A nanobody on the helix, loop and strand of an A/B barrel protein

Let me begin with the surface that the binder covers: a short piece of helix, the loop that follows it, and the first part of the next strand. It belongs to a stress-response A/B barrel domain-containing protein from Desulfovibrionaceae. The binder was a nanobody, a single antibody domain that reaches its target mainly through three loops, CDR1, CDR2 and CDR3. Everything I report, structures and changes in binding alike, was computed, not measured, and whether any of these designs really binds is unknown.

Target sequence: MLKHIVWWTLKDEAEGATGAENGRKMLEMLRGLEGRIPSLRSIDVSMEFLGSTTEPCQIILLSTHDDAEGLKAYAEHPEHMKCVEFIKKIVASRKAIDFIV

Starting nanobody: QVQLQESGGGLVQPGGSLRLSCAASGRIFDLLIGSWFRQAPGKEREFVATANFSRGITFYADSVQGRFTVSRDNAKNTVYLQMNSLKPEDTAVYYCAIIVLLLSGEREWYWGQGTQVTVSS

The predicted pose of the binder on its target:
């Protein structure tokens, strides 16, 4: 099982909207992928962080895949690519960790 | 150990209707998502429709939007696909695919064996 973790910070303003408004749109777009991409075994997306958080982060994604091929199939899926096109316009920073369990 | 029983397929004339059923049984804590995929001969399996039951949202492929509806019977862990205004292009094997929360706490995909839908005059 492969776990894919990505966290972002957002531009203060982009695409005619605030970072908070864009973050909510991004949240709904990413959550909407669940059940539409077989290689996306599970997905959790949040904008709600506890005070114990140490990293600069405004949105976090945790997804699971069978293996690296599953992650690749997800990454290249047309519906995911639509998400990526919007995300590129609104993101200030992105970090990712991929690990096997 | 979850099993799916699919039913409702068959032969129908263009413009007709069918309702597919997908009944889930086994060690299920909750049925989270019900999805339908289809595969025509010589083609790759394609997405048709999905419903996220906890969030109350649905998605449909463009080719079926407005003609197909996904629903469920909460009491029976059963997902439905209502197919109206059927066209010859809808001919395929239809697969139910569900995401369940197992009693173990894990989320898992389960796939039905497929049911044939044939739209022919």
């Amino acid at each position: 099982m492969l776990k894919h973790i990505v966290w972002w910070t957002l531009k203060d303003e982009a695409e005619g909207a605030t970072g908070a408004e864009n973050g909510r749109k991004m949240l709904e777009m990413l959550r909407g992928l669940e059940g539409r991409i077989p290689s996306l075994r599970s997905i959790d997306v949040s904008m709600e962080f506890l005070g114990s958080t140490t990293e600069p982060c405004q949105i976090i994604l945790l997804s699971t895949h069978d293996d690296a091929e599953g992650l690749k199939a997800y990454a290249e899926h047309p519906e995911h690519m639509k998400c990526v096109e919007f995300i590129k316009k609104i993101v200030a920073s992105r970090k990712a960790i991929d690990f096997i369990v | 150990q979850v099993q799916l029983q699919e039913s409702g397929g068959g032969l129908v004339q263009p413009g007709g209707s069918l309702r597919l059923s997908c009944a889930a049984s086994g060690r299920i804590f909750d049925l989270l998502i019900g999805s339908w995929f289809r595969q025509a001969p010589g083609k790759e399996r394609e997405f048709v429709a999905t419903a996220n039951f906890s969030r109350g949202i649905t998605f449909y492929a463009d080719s079926v939007q407005g003609r197909f509806t996904v629903s469920r019977d909460n009491a029976k862990n059963t997902v439905y696909l209502q197919m109206n205004s059927l066209k010859p292009e809808d001919t395929a094997v239809y697969y139910c695919a569900i995401i369940v929360l197992l009693l173990s706490g894990e989320r898992e995909w389960y796939w039905g064996q497929g049911t044939q839908v044939t739209v022919s005059s």

Residues are numbered sequentially along each chain. On the target, the helix offered R31 and G32, the loop ran from E34 to P38 and on to L40, and the strand offered R41 to D44. That is a mixed surface, with positive arginines, acidic E34 and D44, and greasy I37 and P38.

In the starting model, binder I33 and S35 in CDR1 met target E34 and G35. T50, R55 and F59 in CDR2 lay over R31, G32 and R36. In CDR3, R107 paired with the acids E34 and D44, while W109 covered G35, P38 and R41. Framework residues F37, F47 and W111 added contacts with R36 and P38. This design was the first template, and a mutant replaced the template only if it was predicted to bind better.

1. The first mutant carried F59L + W109I. The binder bearing this pair was predicted to underperform the template by a wide margin, so the template stayed. F59 in CDR2 had rested on target G32 and R36, and W109 in CDR3 on G35, P38 and R41. The model could not place the new side chains reliably. Both substitutions gave up an aromatic ring for a smaller aliphatic group, which probably cost contact area, though the pair cannot tell us which loss mattered more.

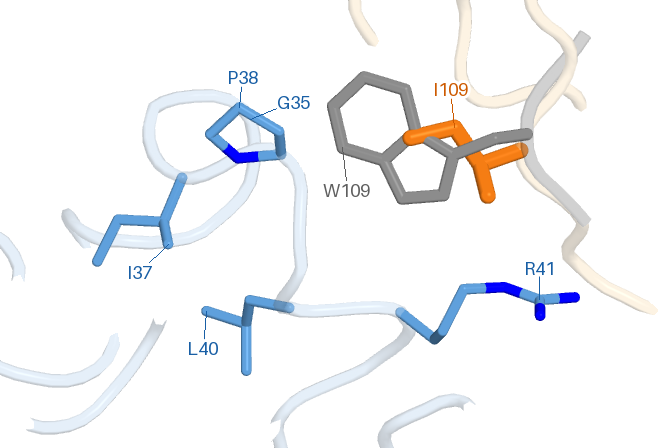
Close-up of W109I, with the old side chain in gray, the new one in orange and target residues G35, I37, P38, L40 and R41 in blue. In every panel, a dashed line is a polar contact in that particular model; some don't hold up in repeat predictions, and the text doesn't count them.

2. Next came S35D + F59T. Modelled in complex with the target, this variant was seemingly a much weaker binder, and the template was kept. S35 in CDR1 had used its side chain to hydrogen-bond to the backbone of target G35, while F59 covered G32 and R36. Neither replacement had a trustworthy position. Aspartate brought charge and extra size to a spot held by a small neutral residue, and threonine removed the ring; either could have hurt.

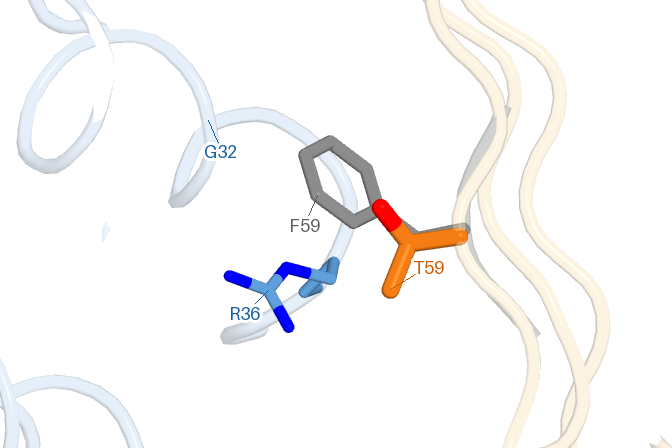
Close-up of F59T laid onto the earlier design's pose, near target residues G32 and R36.

3. The third mutant had a single substitution, I57W in CDR2. With I57W taken on, engagement with the target was predicted to be severely impaired, and the template did not change. I57 had made no steady contact with the target, and the model gave no dependable view of W57. The contacts therefore don't explain the result. Tryptophan is much bulkier than isoleucine, and it may simply have fitted badly.

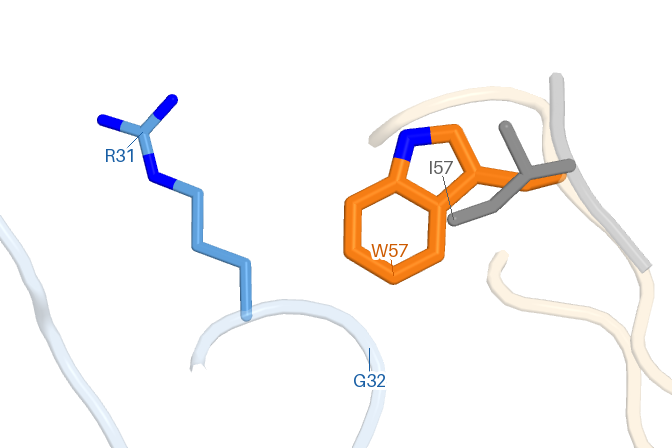
Close-up of I57W, with target residues R31 and G32.

4. Then S35L, on its own. Once S35L was in the sequence, affinity was predicted to be far lower, so the template stood. Here was the CDR1 serine again, with its hydrogen bond to the backbone of target G35. Leucine's side chain cannot make such a bond, and it is larger as well. That is a likely reason for the loss, although the new arrangement could not be resolved.

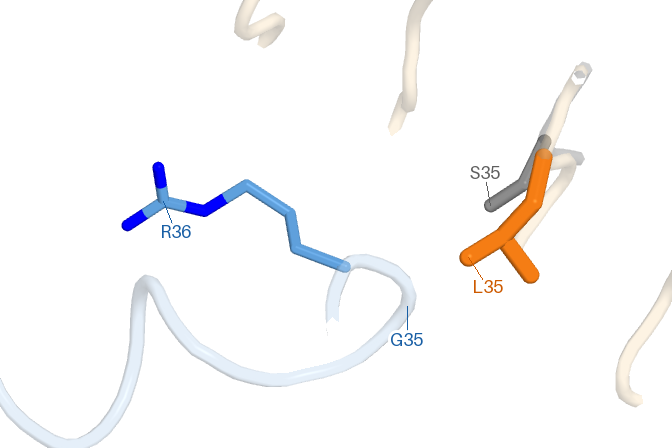
Close-up of S35L laid onto the earlier design's pose, near target residues G35 and R36.

5. The fifth mutant combined F59S + W109D. This form of the binder was predicted to grip the target much less tightly, and the template was retained. The starting contacts were those of the first mutant: F59 over target G32 and R36, W109 over G35, P38 and R41. This time two large rings gave way to small or charged polar groups. Losing that nonpolar surface probably hurt, but the shares of the two substitutions remain unknown.

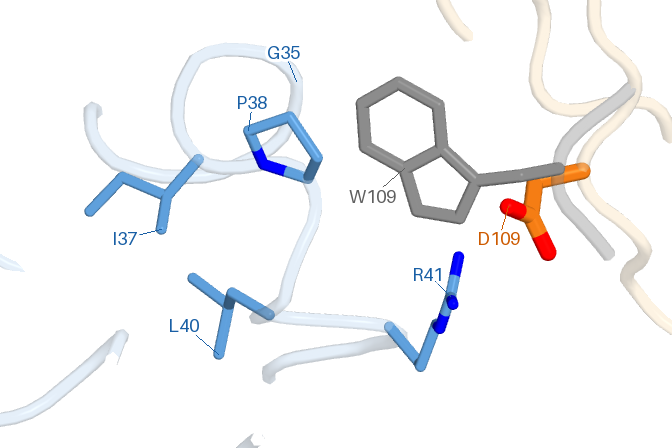
Close-up of W109D laid onto the earlier design's pose, with target residues G35, I37, P38, L40 and R41.

6. The sixth mutant was T50N, in CDR2. The T50N variant was predicted to gain affinity, a plain improvement, and it became the new template. T50 had rested against target R36. N50 instead used its side chain to hydrogen-bond to the backbone of E34. Asparagine's longer amide side chain probably suited that polar stretch of backbone better than threonine did.

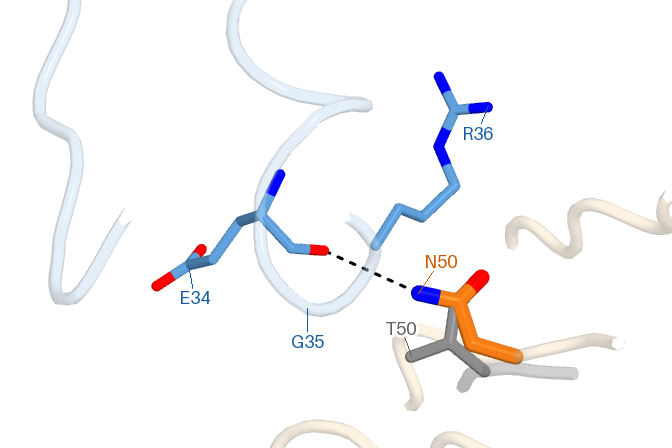
Close-up of T50N, with target residues E34, G35 and R36.

7. Working from that template, the next mutant carried F59E alone. The binder bearing F59E was predicted to underperform the template badly, and N50 went forward without it. On paper, glutamate beside target R36 looks attractive, since opposite charges attract. But F59 had been covering both G32 and R36 with a broad ring, and no reliable contact replaced it. The possible charge pairing apparently did not make up for the lost aromatic surface.

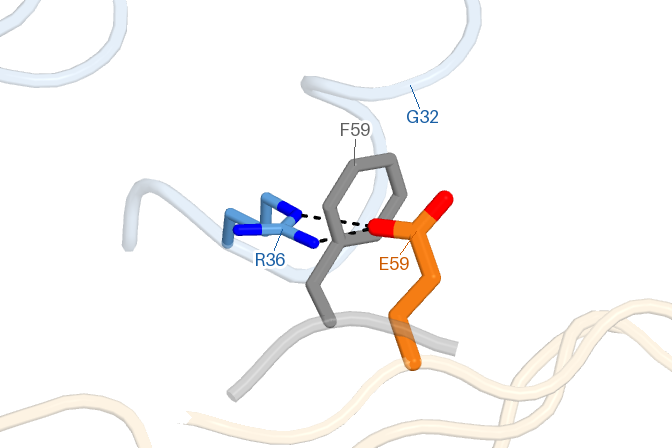
Close-up of F59E, with target residues G32 and R36.

8. The eighth mutant paired N50D + R107H. Modelled with the target, it was seemingly a far weaker binder, and the template remained as it was. Both positions had served target E34: N50 bonded to its backbone, and R107 formed a salt bridge with its side chain. The substitutions put a negative charge near that acid and replaced a dependable positive charge with histidine, which is often neutral. Weaker charge attraction is a fair inference, but the two effects were not separated.

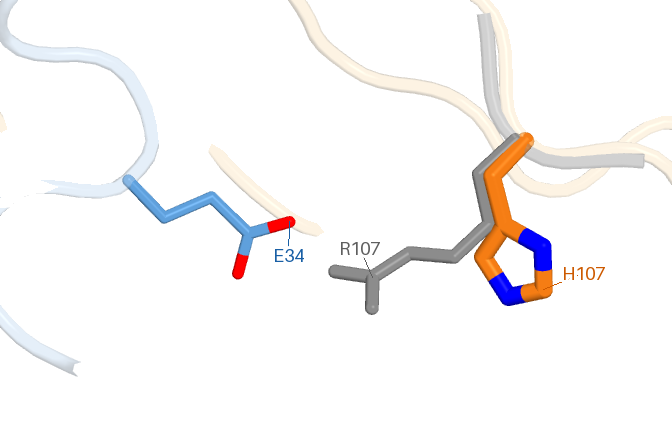
Close-up of R107H laid onto the earlier design's pose, near target residue E34.

9. Next, F29S + R107K. With both substitutions taken on, engagement with the target was predicted to be greatly enhanced, and this mutant became the template. Residue 29, in CDR1, made no steady contact before or after. At 107, arginine had paired with target E34; lysine kept the positive charge and paired with both E34 and D44. That second salt bridge may have contributed, but F29S was never tested apart from it, so the credit has to be shared.

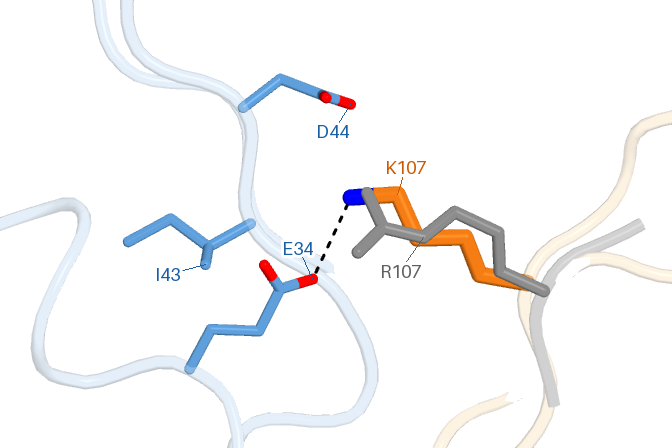
Close-up of R107K, with target residues E34, I43 and D44.

10. The tenth mutant carried F59D + E108Y. Once this pair was in the sequence, affinity was predicted to be far lower, and the template with K107 was kept. F59 still covered target G32 and R36, and E108 in CDR3 had formed a salt bridge with R41. Tyrosine has no negative charge with which to keep that bridge, and aspartate has no ring. Either loss could have contributed; the model settled on no clear replacement contacts.

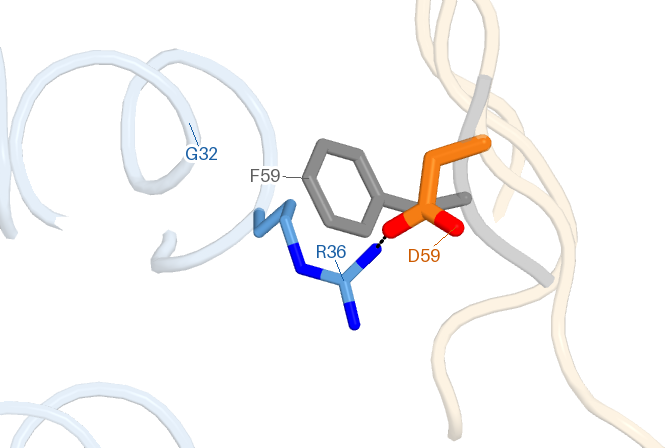
Close-up of F59D, with target residues G32 and R36.

11. R55L + F59L followed, both in CDR2. This form was predicted to grip the target much less tightly, so the template held. Unusually for a losing mutant, its contacts could be read. L55 still lay against target R31, as R55 had, even though the two like charges were no longer close. L59 kept R36, gave up G32 and touched E79. Leucine probably covered the surface less well than the ring of F59, but these contacts alone don't account for so large a drop.

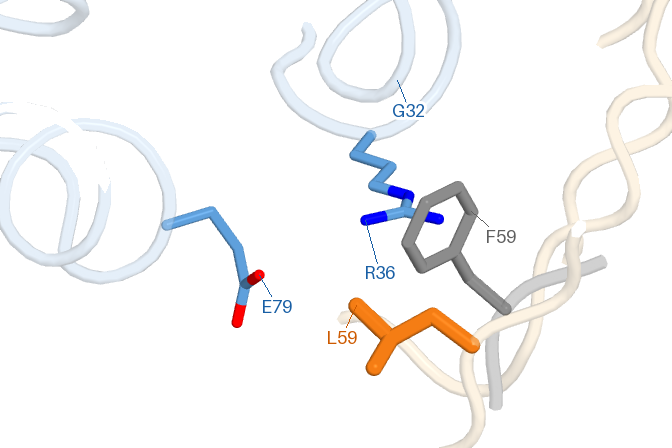
Close-up of F59L, with target residues G32, R36 and E79.

12. The twelfth mutant returned to CDR1 with S35Y. The S35Y variant was predicted to lose a great deal of affinity, and the template was unchanged. S35 was still bonded to the backbone of target G35. Tyrosine also has a hydroxyl group, so polarity alone was not enough. Its bulk was probably the problem at a close contact, though the model gave no firm position for it.

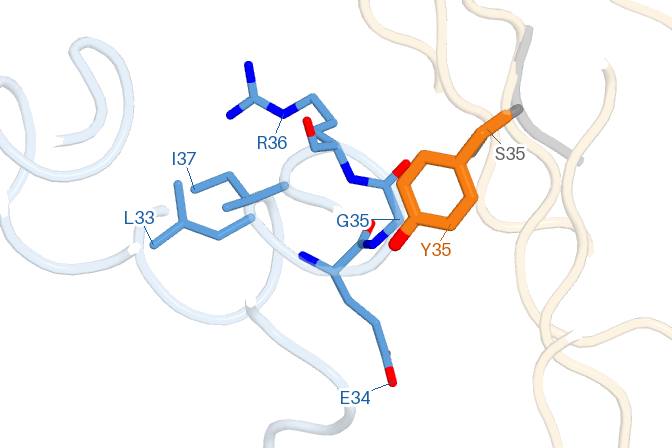
Close-up of S35Y laid onto the earlier design's pose, near target residues L33, E34, G35, R36 and I37.

13. S35N + I99L came next. The binder bearing them was predicted to underperform the template heavily, and neither substitution was kept. Asparagine is polar and uncharged, yet larger than serine, which again hints at a size limit beside target G35. I99 in CDR3 had made only light contact with E34 and G35. With both residues changed and no reliable placement for either, this mutant could not assign the blame.

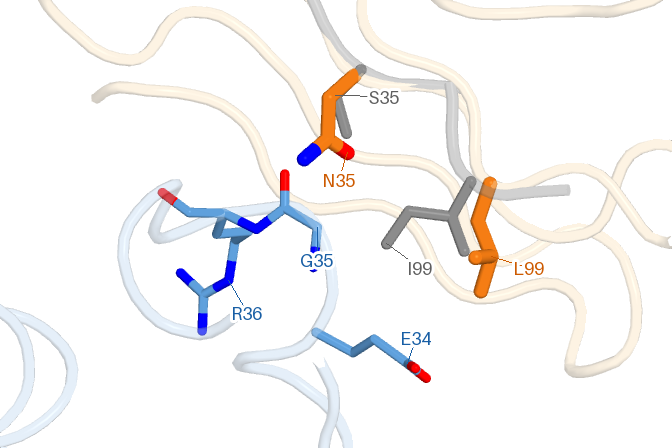
Close-up of S35N and I99L laid onto the earlier design's pose, near target residues E34, G35 and R36.

14. The next mutant was N50L + K107L. Modelled in the complex, it was seemingly a far weaker binder, and the template stayed in place. N50 had bonded to the backbone of target E34 and touched R36, while K107 held salt bridges to E34 and D44. Leucine can do neither job: its side chain forms no hydrogen bonds and carries no charge. Losing those polar contacts is the likely cause, taken as a pair.

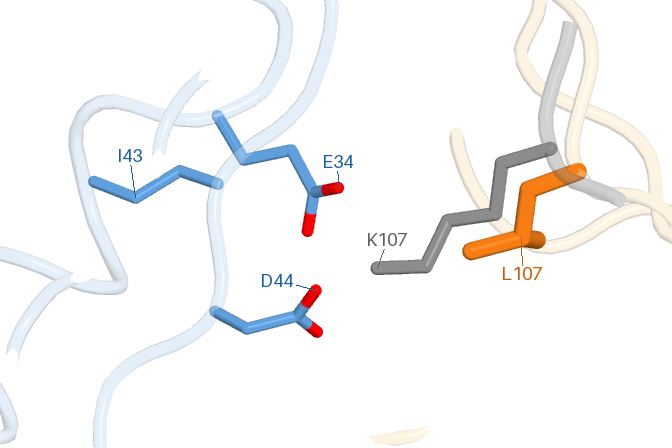
Close-up of K107L laid onto the earlier design's pose, near target residues E34, I43 and D44.

15. Then a single substitution in CDR1, I33K. With I33K taken on, engagement with the target was predicted to be severely impaired, and I33 remained in the template. I33 had nestled against target E34 and G35. A lysine near an acid might sound helpful, but it swaps a compact greasy side chain for a long charged one. The lost nonpolar packing probably outweighed any attraction to E34.

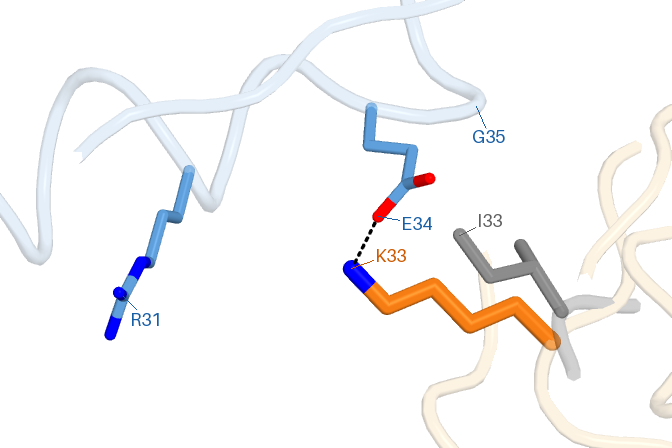
Close-up of I33K, with target residues R31, E34 and G35.

16. The sixteenth mutant tested I99L by itself. Once I99L was in the sequence, affinity was predicted to be far lower, and the template was kept. So this substitution was harmful even with S35 intact. L99 still brushed target E34 but no longer G35. Elsewhere, I33 lost G35, K107 lost its salt bridge to E34, and W109 lost I37. Leucine is the same size as isoleucine but differently branched, and that change of shape may have disturbed its neighbors.

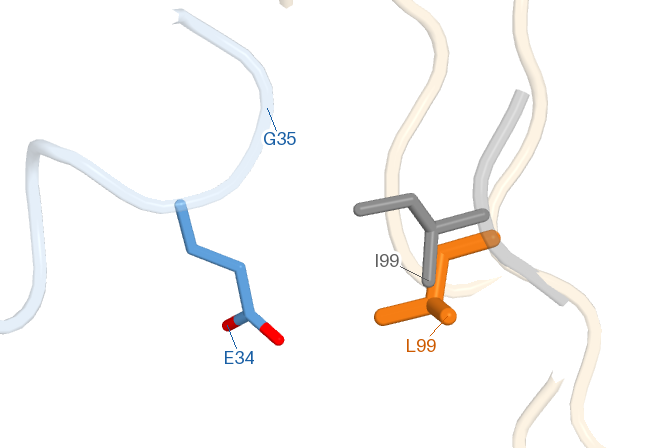
Close-up of I99L, with target residues E34 and G35.

17. Next came G34A + F53Y, one substitution in CDR1 and one in CDR2. This form was predicted to grip the target more tightly, a plain gain, and it became the template. Neither residue touched the target before or after. Instead, K107 gained contact with target E34 and S42 and a side-chain hydrogen bond to the backbone of I43, while N50 lost its bond to the backbone of E34. Any benefit was presumably indirect, and the contacts don't show how it arose or which substitution brought it.

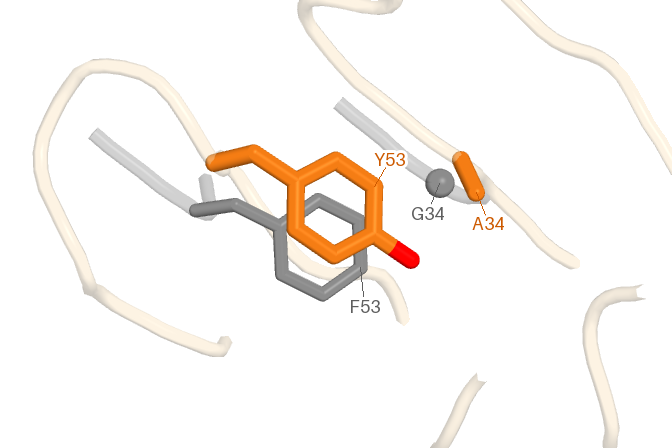
Close-up of G34A and F53Y, with no target residue near enough to be drawn.

18. S35Y was then tried again, on this newer template. The variant was once more predicted to lose much of its affinity, and the template was left alone. S35 had kept its hydrogen bond to the backbone of target G35, and Y35 again had no dependable placement. The improvements elsewhere had not made room for tyrosine, which fits the idea that this spot favors a small residue.

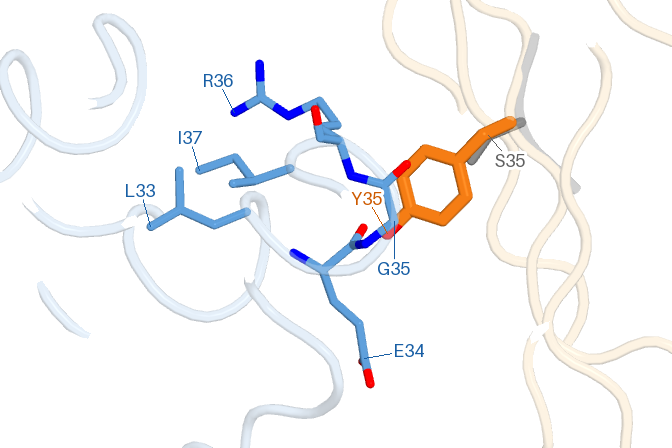
Close-up of S35Y laid onto the newer template's pose, near target residues L33, E34, G35, R36 and I37.

The best design overall was therefore the template from the seventeenth mutant, carrying F29S + G34A + T50N + F53Y + R107K. It was predicted to bind far better than the starting nanobody, with a confidently modelled interface.

Final nanobody: QVQLQESGGGLVQPGGSLRLSCAASGRISDLLIASWFRQAPGKEREFVANANYSRGITFYADSVQGRFTVSRDNAKNTVYLQMNSLKPEDTAVYYCAIIVLLLSGEKEWYWGQGTQVTVSS

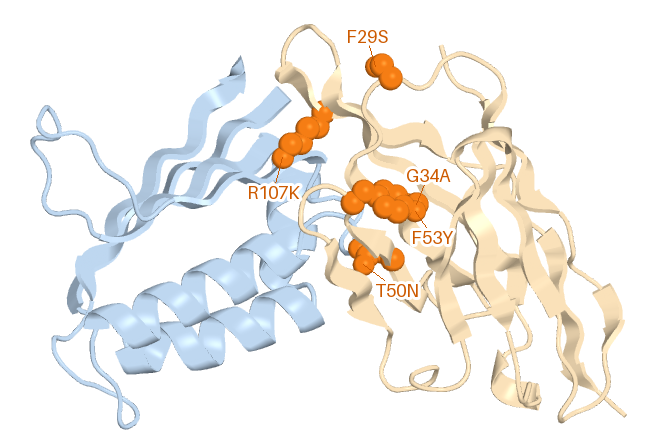
The whole final complex, with the target in pale blue, the binder in pale orange and the side chains that differ from the start as orange spheres.

What, then, does this target want from a binder? The predictions favor a small serine at binder position 35, bonded to the backbone of target G35. Leucine and tyrosine each failed there alone, and aspartate and asparagine failed in company. Beside it, they favor a greasy I33 over lysine, and I99 over even the closely related leucine.

Over target G32 and R36, they favor the aromatic ring of F59. Glutamate failed there by itself; leucine, threonine, serine and aspartate failed only alongside other substitutions. W109 spans G35, I37, P38 and R41, and it too looks worth keeping, though its replacements were never tested alone.

Facing the acids E34 and D44, position 107 seems to want a lasting positive charge. Lysine was in the best design, while histidine and leucine appeared in losing pairs. At position 50, asparagine improved on threonine, but its bond to E34 was absent from the final model, so that contact may not be essential. R55 bonded to the backbone of target R31 in the final design, and its one replacement lost in a pair.

The things to avoid are bulk at 35, charge at 33 or in place of the ring at 59, and tryptophan at 57. The gains that came with F29S and G34A + F53Y carry a last caution: residues that never touch the target may still matter, but these results cannot say how much.